Client: What is the target, and where does the binder sit?

Consultant: It is a putative dienelactone hydrolase from Alphaproteobacteria. The site centres on a loop and strand near the start of the sequence, together with neighbouring loops.

Client: Here is the target: MLVRSIALTLLLAGCVTHPLAPTPHAPLAWRPVELFDTTRQRPVPVVLYGAARARRPKPLAIISHGYGGHSTDYTFIASALARRGYIVASIEHLERSGDPRMANSGNLVELRRPVWQIGADSIGFVISELRRRGLADHTRVVLVGHSNGGDMTMLFSSQHRGDVQAAFSLDHRRMPVPRTARPRICSARSNDYAADPGVLPVAAERDALGMVMAEVPVKHNDMLDSASPQQQQAILEVLAACLDGHLVKQHS

And the starting 66-residue minibinder: MEEKEEVIYKGKKYILTSMKRGGKKILSVRPADTSPSSDQNYIVSPIYRDLPPEEILKLVEEAMKI

This is the structural model for those sequences.
């Protein structure tokens, strides 16, 4: 028994060349794709990660950046998801003339909802379009969103519960999470900002619904590729707990 | 604003592309005989931005091997 365990461990350690190893920083194949939503007459630029092997539909992960950010800001997350077998679509959430403005005071949930709705509609469009192209298995979708991108992710997840297996935010602060076990709701919380009242449930409700929420030693605005490897790893551990499900085992 | 550098690594030419986007420097690498839209174009973490090109190519080569 011990000999088999040691031999398996040594074989894995000796044979692994780490092309998509647990390091969040391995180079990652990527390509930009210019999608267009004819229903809304809206361009939806996307960067695909992990699509190089897409000869059949794959589970889909969607990343939504924070306000003022870009589709290329979260490659450490895209790499982790690609290693898990996801095709990863990171949306470039464009700001266009005539779009609702990003309110900075007042009832932010009410005032920002039209902004988040544009993003949520783009998420839905990307799911549908990548399904139509034969790239994505629409029955296996997870969402990731940072800050404002997390707000729109939680809005989408509230509106389309049957379309999402899990929704993970990097420190979204405004949009209340859906109080659901499916989709599973997860969040990495910053050490410098709090969510607004009502956004997160109390601990007992989180536990009852199997939510995965943890504070990480990372500032709100640092939850991206420029973070240190240790900070990125802390975020990735919360993401892994979210996606594995066995850390919140049903019978314990 | 895009900057390109050609590097020969192990007898093969690569294109290293650096561009700024939203105040962030993005570095990507591809073999010179491929298009930027091919599956051989690799984005490289900004933590490596100051490495010599040979070390960047070593990381990309490892990623290409699966």
């Amino acid at each position: 028994m011990l000999v088999r365990s040691i031999a398996l461990t040594l074989l894995l350690a000796g044979c692994v060349t780490h092309p998509l190893a647990p390091t969040p920083h391995a180079p990652l194949a990527w390509r930009p794709v210019e999608l267009f939503d004819t229903t809304r007459q809206r361009p939806v630029p996307v960067v695909l990660y992990g699509a190089a092997r897409a000869r059949r539909p794959k589970p889909l992960a969607i990343i939504s950046h924070g306000y003022g950010g870009h589709s290329t800001d979260y490659t450490f997350i895209a790499s982790a998801l690609a290693r898990r077998g996801y095709i990863v679509a990171s949306i470039e959430h464009l700001e266009r003339s005539g779009d609702p403005r990003m309110a900075n005071s007042g009832n932010l949930v009410e005032l920002r909802r039209p902004v988040w709705q544009i993003g949520a509609d783009s998420i839905g469009f990307v799911i549908s379009e990548l399904r139509r192209r034969g790239l994505a298995d629409h029955t296996r979708v997870v969402l990731v969103g940072h800050s404002n991108g997390g707000d729109m992710t939680m809005l989408f997840s509230s509106q389309h519960r049957g379309d999402v297996q899990a929704a993970f935010s990097l420190d979204h602060r405004r949009m209340p999470v859906p109080r659901t076990a499916r989709p599973r709701i997860c969040s990495a919380r910053s050490n410098d900002y709090a969510a607004d009242p009502g956004v997160l449930p109390v601990a007992a409700e989180r536990d009852a619904l199997g939510m995965v929420m943890a504070e990480v030693p990372v500032k709100h605005n640092d939850m991206l590729d420029s973070a240190s490897p240790q900070q990125q790893q802390a975020i990735l551990e919360v993401l892994a707990a979210c996606l594995d499900g066995h850390l919140v085992k049903q019978h314990s | 604003m895009e900057e390109k550098e050609e590097v020969i690594y192990k007898g093969k030419k690569y294109i290293l592309t650096s561009m700024k986007r939203g105040g962030k420097k993005i570095l990507s690498v591809r073999p010179a005989d491929t298009s930027p839209s091919s599956d051989q174009n690799y984005i490289v973490s900004p933590i490596y931005r100051d490495l010599p090109p040979e070390e960047i190519l070593k990381l990309v080569e490892e990623a290409m091997k699966i």

Consultant: Every structure here, and every gain, loss or neutral effect, is computed rather than measured. Each variant is compared with the incumbent, the best design so far.

Client: Would Y42V make the binder better?

Consultant: Probably not; it looks worse. The binder's loop residue Tyr42 lies against target Pro27, Leu28 and Ala29. With valine, no reliable binding arrangement emerges, perhaps because it cannot cover that stretch.

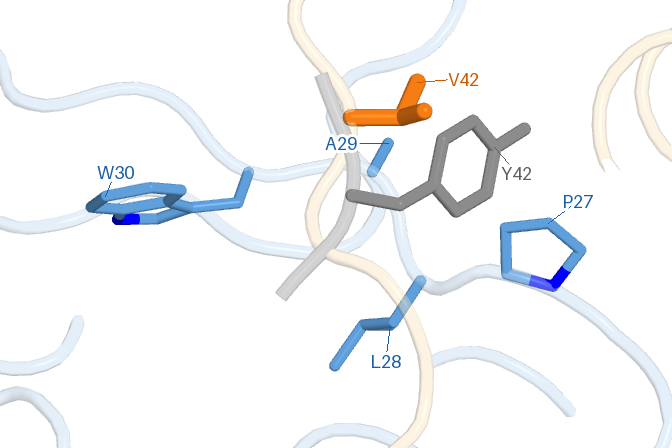
Y42V, with the old side chain gray, the new one orange, and target Pro27, Leu28, Ala29 and Trp30 blue. The close-ups each come from a single predicted structure, whose polar contacts are dashed; the text goes by what most predictions agree on, which may be fewer bonds.

Client: Does I43G leave binding intact?

Consultant: No, it impairs predicted binding. Binder loop residue Ile43 pairs its backbone with target Leu28 and touches Trp30, Thr72 and Thr75. Glycine leaves the docking uncertain, plausibly by removing that packing and loosening the loop.

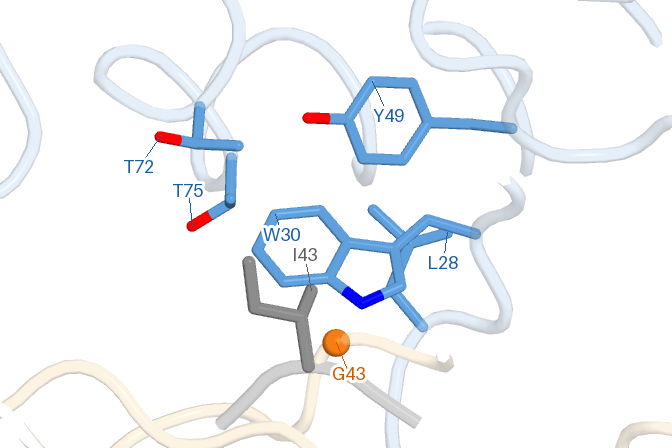
I43G beside target Leu28, Trp30, Thr72 and Thr75.

Client: Is L59W a gain-of-affinity substitution?

Consultant: No, it reduces predicted affinity. Leu59, on the binder's helix, rests against target Pro27. Tryptophan may be too bulky, though the variant cannot be placed reliably.

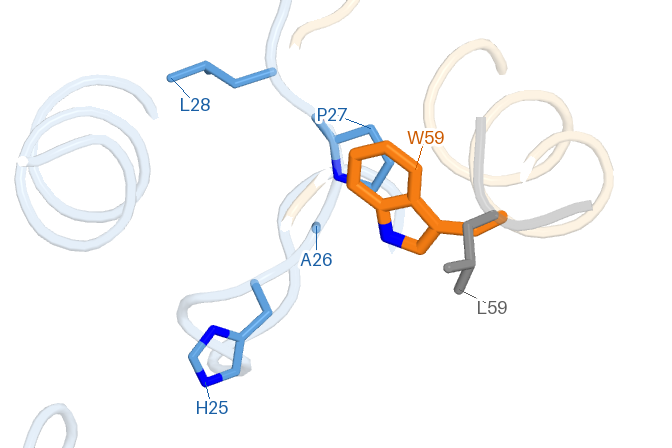
L59W overlaid on the earlier pose, near target Ala26 and Pro27.

Client: Would N41F help or hurt the interaction?

Consultant: It is expected to hurt. Binder loop residue Asn41 touches target Trp30, and their backbones share a hydrogen bond. Phenylalanine gives no dependable pose; it may disfavor the loop shape behind that bond.

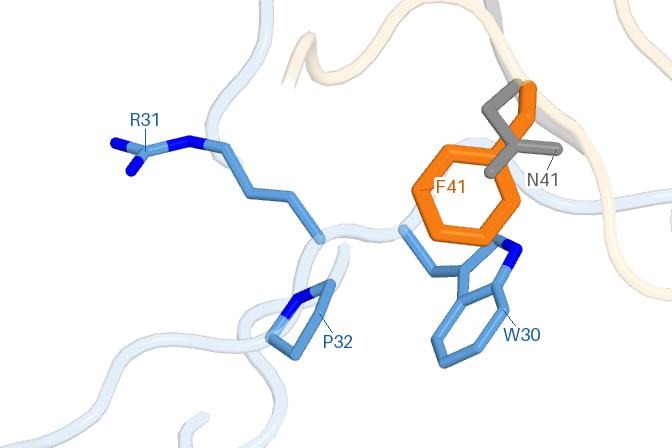
N41F overlaid on the earlier pose, near target Trp30, Arg31 and Pro32.

Client: Does R21Y improve complementarity at the interface?

Consultant: Yes, modelled binding improves, and the change is kept. On the binder's second strand, Arg21 hydrogen-bonds to target His70 and forms a salt bridge with Glu92. Tyrosine instead meets target Trp30, Pro32, Val47 and Thr72, a largely nonpolar patch that probably suits a ring. Nearby contacts also adjust, with binder Ile26 now reaching target Trp30.

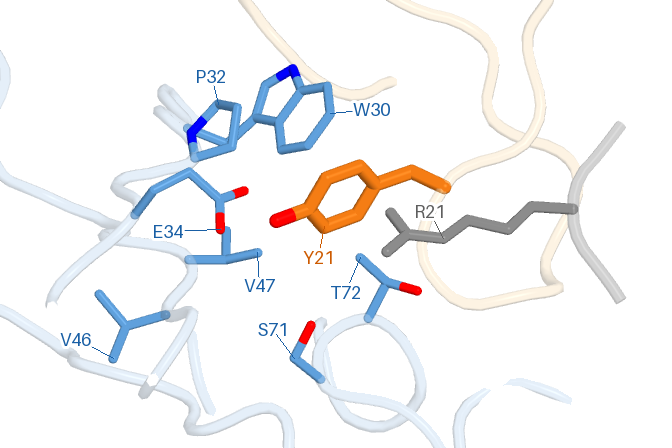
R21Y, with the old binder overlaid on the new pose, near target Trp30, Pro32, Val47 and Thr72.

Client: Would S45P make the binder better?

Consultant: Probably not; it looks unchanged. Binder loop residue Ser45 only grazes target His25, while proline contacts His25, Ala26 and Pro27. The added contact brings no clear benefit, so the incumbent stays.

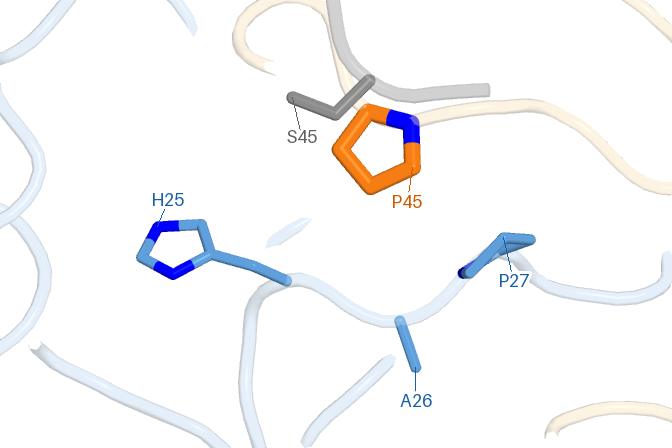
S45P beside target His25, Ala26 and Pro27.

Client: Does L59A leave binding intact?

Consultant: No, computed binding weakens. Alanine is probably too short to replace leucine against target Pro27, and the binder's placement becomes uncertain.

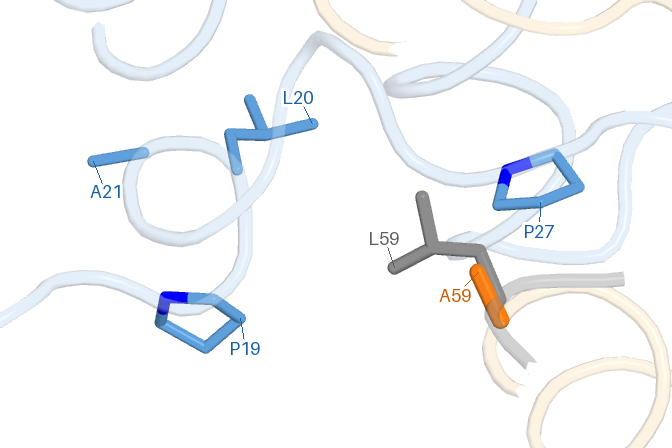
L59A near target Leu20 and Pro27.

Client: Do L51A and L59F together gain affinity?

Consultant: No, predicted affinity falls sharply. Binder loop residue Leu51 has no lasting target contact, whereas Leu59 meets target Pro27. No convincing pose remains, and neither change can be blamed alone.

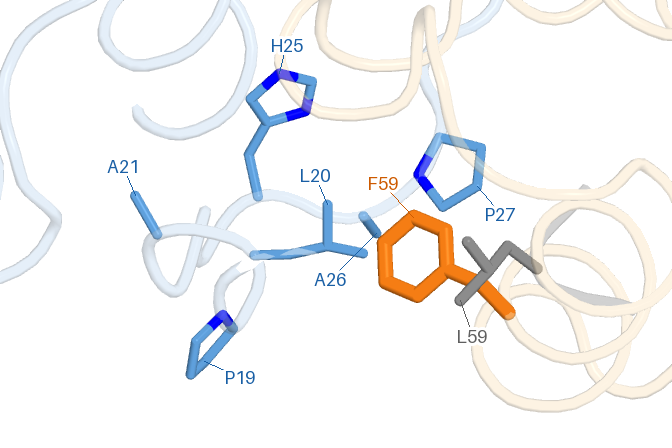
L59F near target His25, Ala26 and Pro27.

Client: Would L59V help or hurt?

Consultant: It is predicted to hurt badly, again leaving the docking unresolved. With larger and smaller replacements both faring worse, leucine's particular shape seems to suit the space beside target Pro27.

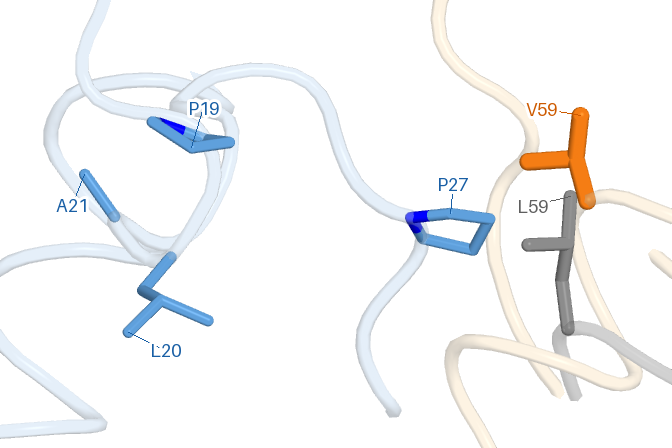
L59V near target Leu20 and Pro27.

Client: Does G22Y improve complementarity?

Consultant: Yes, modelled binding improves greatly, making this the incumbent. Binder loop residue Gly22 offers just a backbone hydrogen bond to target His70. Tyrosine keeps it, hydrogen-bonds to target Glu34 and lies against Pro45, Glu92 and Leu94. Covering that surface apparently outweighs losses elsewhere, including binder Lys24's salt bridge to target Asp225.

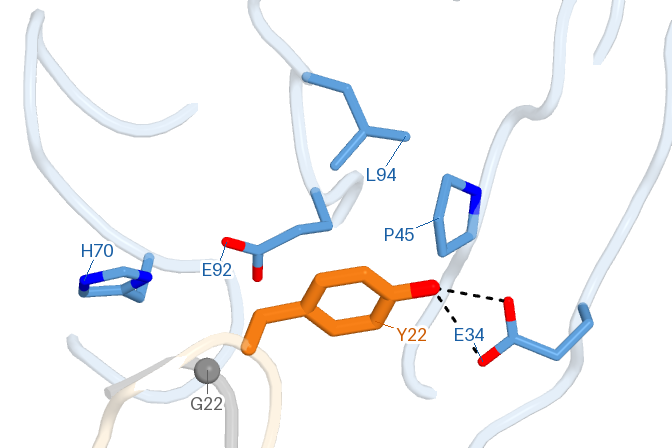
G22Y among target Glu34, Pro45, His70, Glu92 and Leu94.

Client: Would I43V make the binder better?

Consultant: Probably not; it looks worse. Valine preserves the backbone bond to target Leu28 and the packing against Leu28 and Trp30, but loses Thr72 and Thr75. Isoleucine's extra carbon seems to supply the reach.

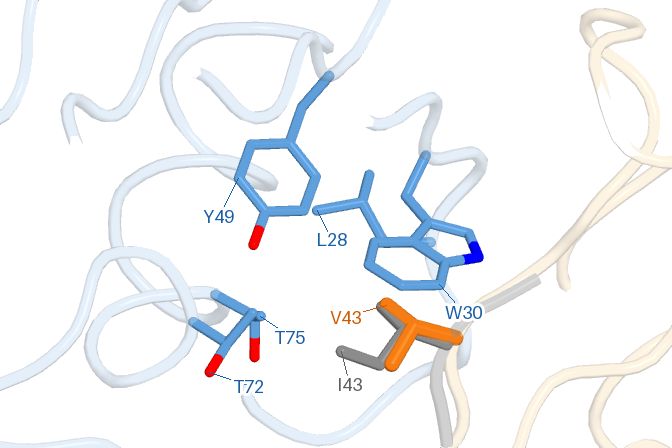
I43V beside target Leu28, Trp30, Thr72 and Thr75.

Client: Do N41E and S45P together leave binding intact?

Consultant: No, they severely impair predicted binding. Binder Glu41 loses the backbone bond to target Trp30, while binder Pro45 touches target His25. Since S45P alone is neutral in an earlier variant, suspicion falls on N41E.

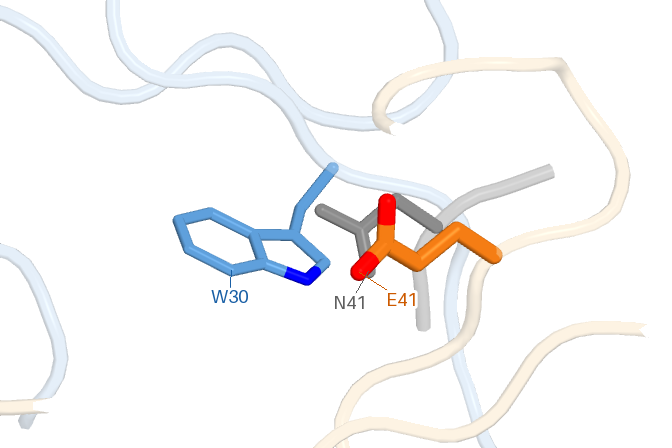
N41E beside target Trp30.

Client: Is E55Y a gain-of-affinity substitution?

Consultant: No, computed affinity is essentially unchanged. Neither residue at this position on the binder's helix engages the target consistently, and the change is not kept.

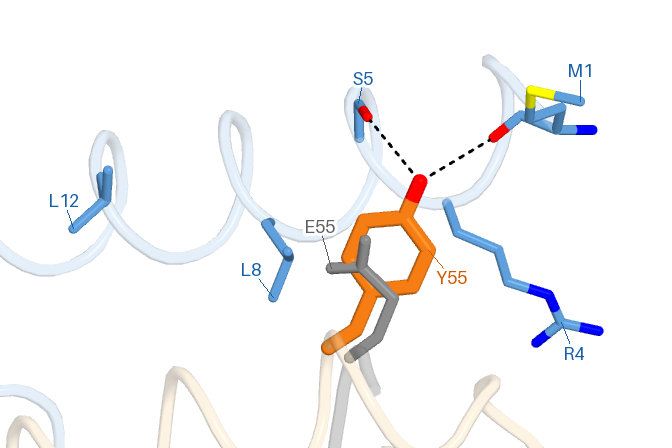
E55Y with target Arg4, Ser5 and Leu8.

Client: Would Y48R help or hurt?

Consultant: It is expected to hurt considerably. Binder loop residue Tyr48 leans on target His25, whereas arginine finds no stable partner. The binder shifts, and its Ser28 and Asp39 lose target Trp30 and Ala52, respectively. The ring may help hold the orientation.

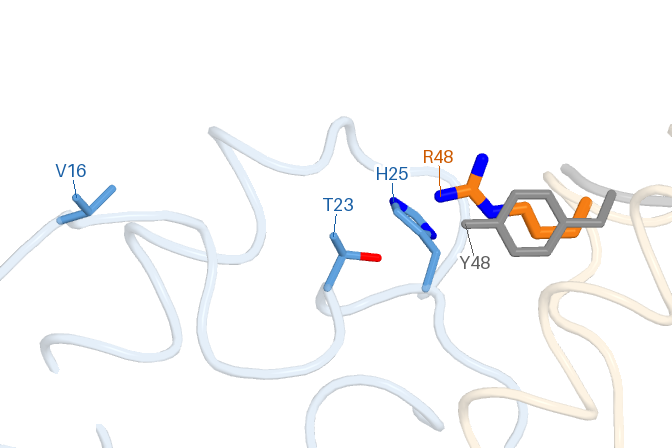
Y48R near target Thr23 and His25.

Client: Do S45P and I66E together improve complementarity?

Consultant: Yes, predicted binding improves, and both carry forward. Binder Pro45 spreads across target His25, Ala26 and Pro27, although binder Ile47 and Tyr48 leave His25. At the binder's tail, Ile66 has no regular partner, but glutamate forms a salt bridge with target Arg83. The earlier neutral S45P hints that this charge pair matters, but I66E is never seen alone.

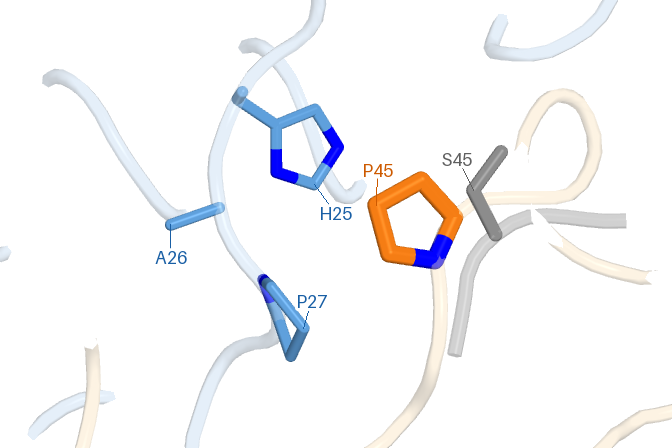
S45P beside target His25, Ala26 and Pro27.

Client: Would Y21L with Y22R make the binder better?

Consultant: Probably not; it looks worse. Binder Leu21 keeps target Trp30 but loses Pro32, Val47 and Thr72. Binder Arg22 forms a salt bridge with target Glu34 but loses Leu94 and the bond to His70. The charge pair apparently cannot repay the combined losses.

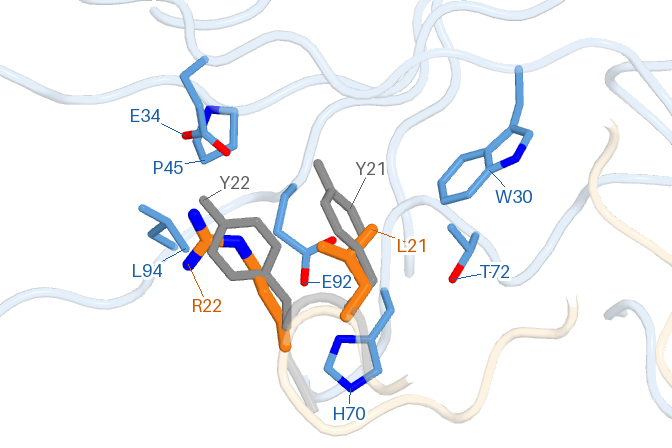
Y21L and Y22R near target Trp30, Glu34, Pro45 and Glu92.

Client: Do Y22D and K24H leave binding intact?

Consultant: No, modelled binding is much weaker. Binder Asp22 loses tyrosine's contacts, perhaps repelled by target Glu34 and Glu92. On the binder's third strand, His24 still touches target His70 but lacks lysine's salt bridge to Asp73. Binder Tyr21 also loses much of its packing. The two changes' effects cannot be separated.

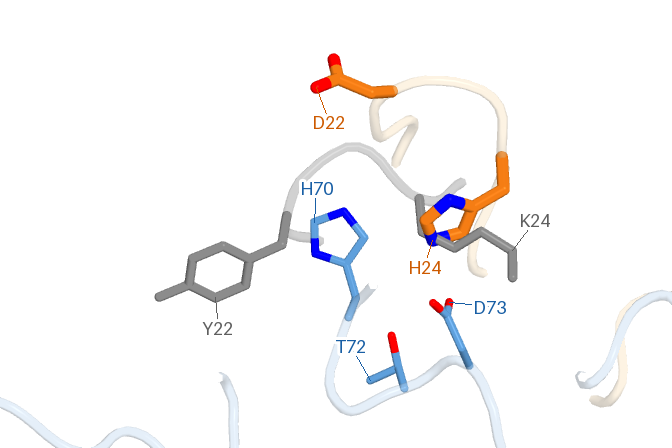
Y22D and K24H, with the old binder overlaid on the new pose, near target His70, Thr72 and Asp73.

Client: Is I43V a gain-of-affinity substitution on this incumbent?

Consultant: No, it again reduces predicted affinity. Valine holds target Leu28 and Trp30 but misses Thr72 and Thr75, reinforcing the case for isoleucine's length.

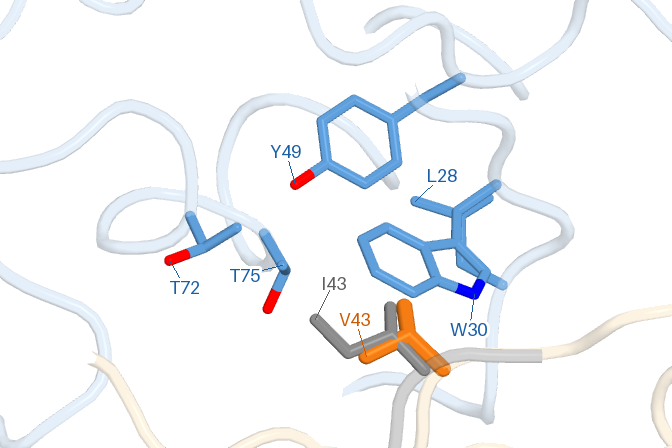
I43V beside target Leu28, Trp30, Thr72 and Thr75.

Client: Which design is best overall?

Consultant: The one carrying R21Y, G22Y, S45P and I66E. It is predicted to bind far better than the start, with a confidently modelled interface.

Its sequence is: MEEKEEVIYKGKKYILTSMKYYGKKILSVRPADTSPSSDQNYIVPPIYRDLPPEEILKLVEEAMKE

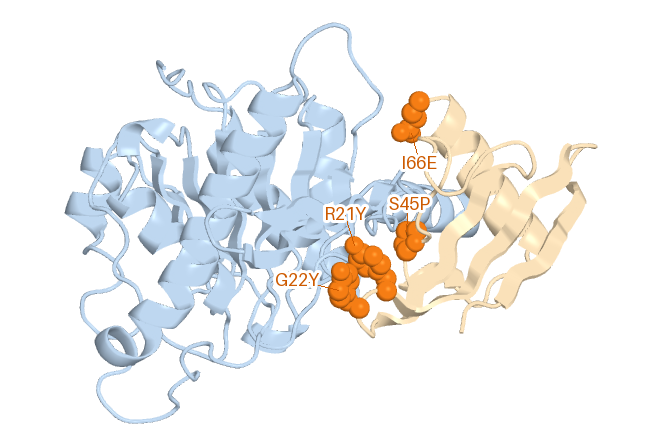
The final complex, with the target pale blue, the binder pale orange, and side chains that differ from the start as orange spheres.

Client: So what does this target want from a binder?

Consultant: The predictions favor tyrosines at binder positions 21 and 22, one covering the patch around target Trp30, the other combining packing with a hydrogen bond to target Glu34. They also favor binder Asn41, Tyr42 and Ile43, which follow target Pro27 through Trp30 with backbone bonds and close packing, supported by binder Tyr48 and Leu59. At the edges, binder Lys24 and Glu66 meet opposite charges and Pro45 adds contact, though their individual value is less certain.

They argue against shortening positions 42 or 43, resizing 59, or placing phenylalanine at 41 or arginine at 48. Acidic residues at 22 and 41 also look unfavorable, though that evidence comes only from paired changes.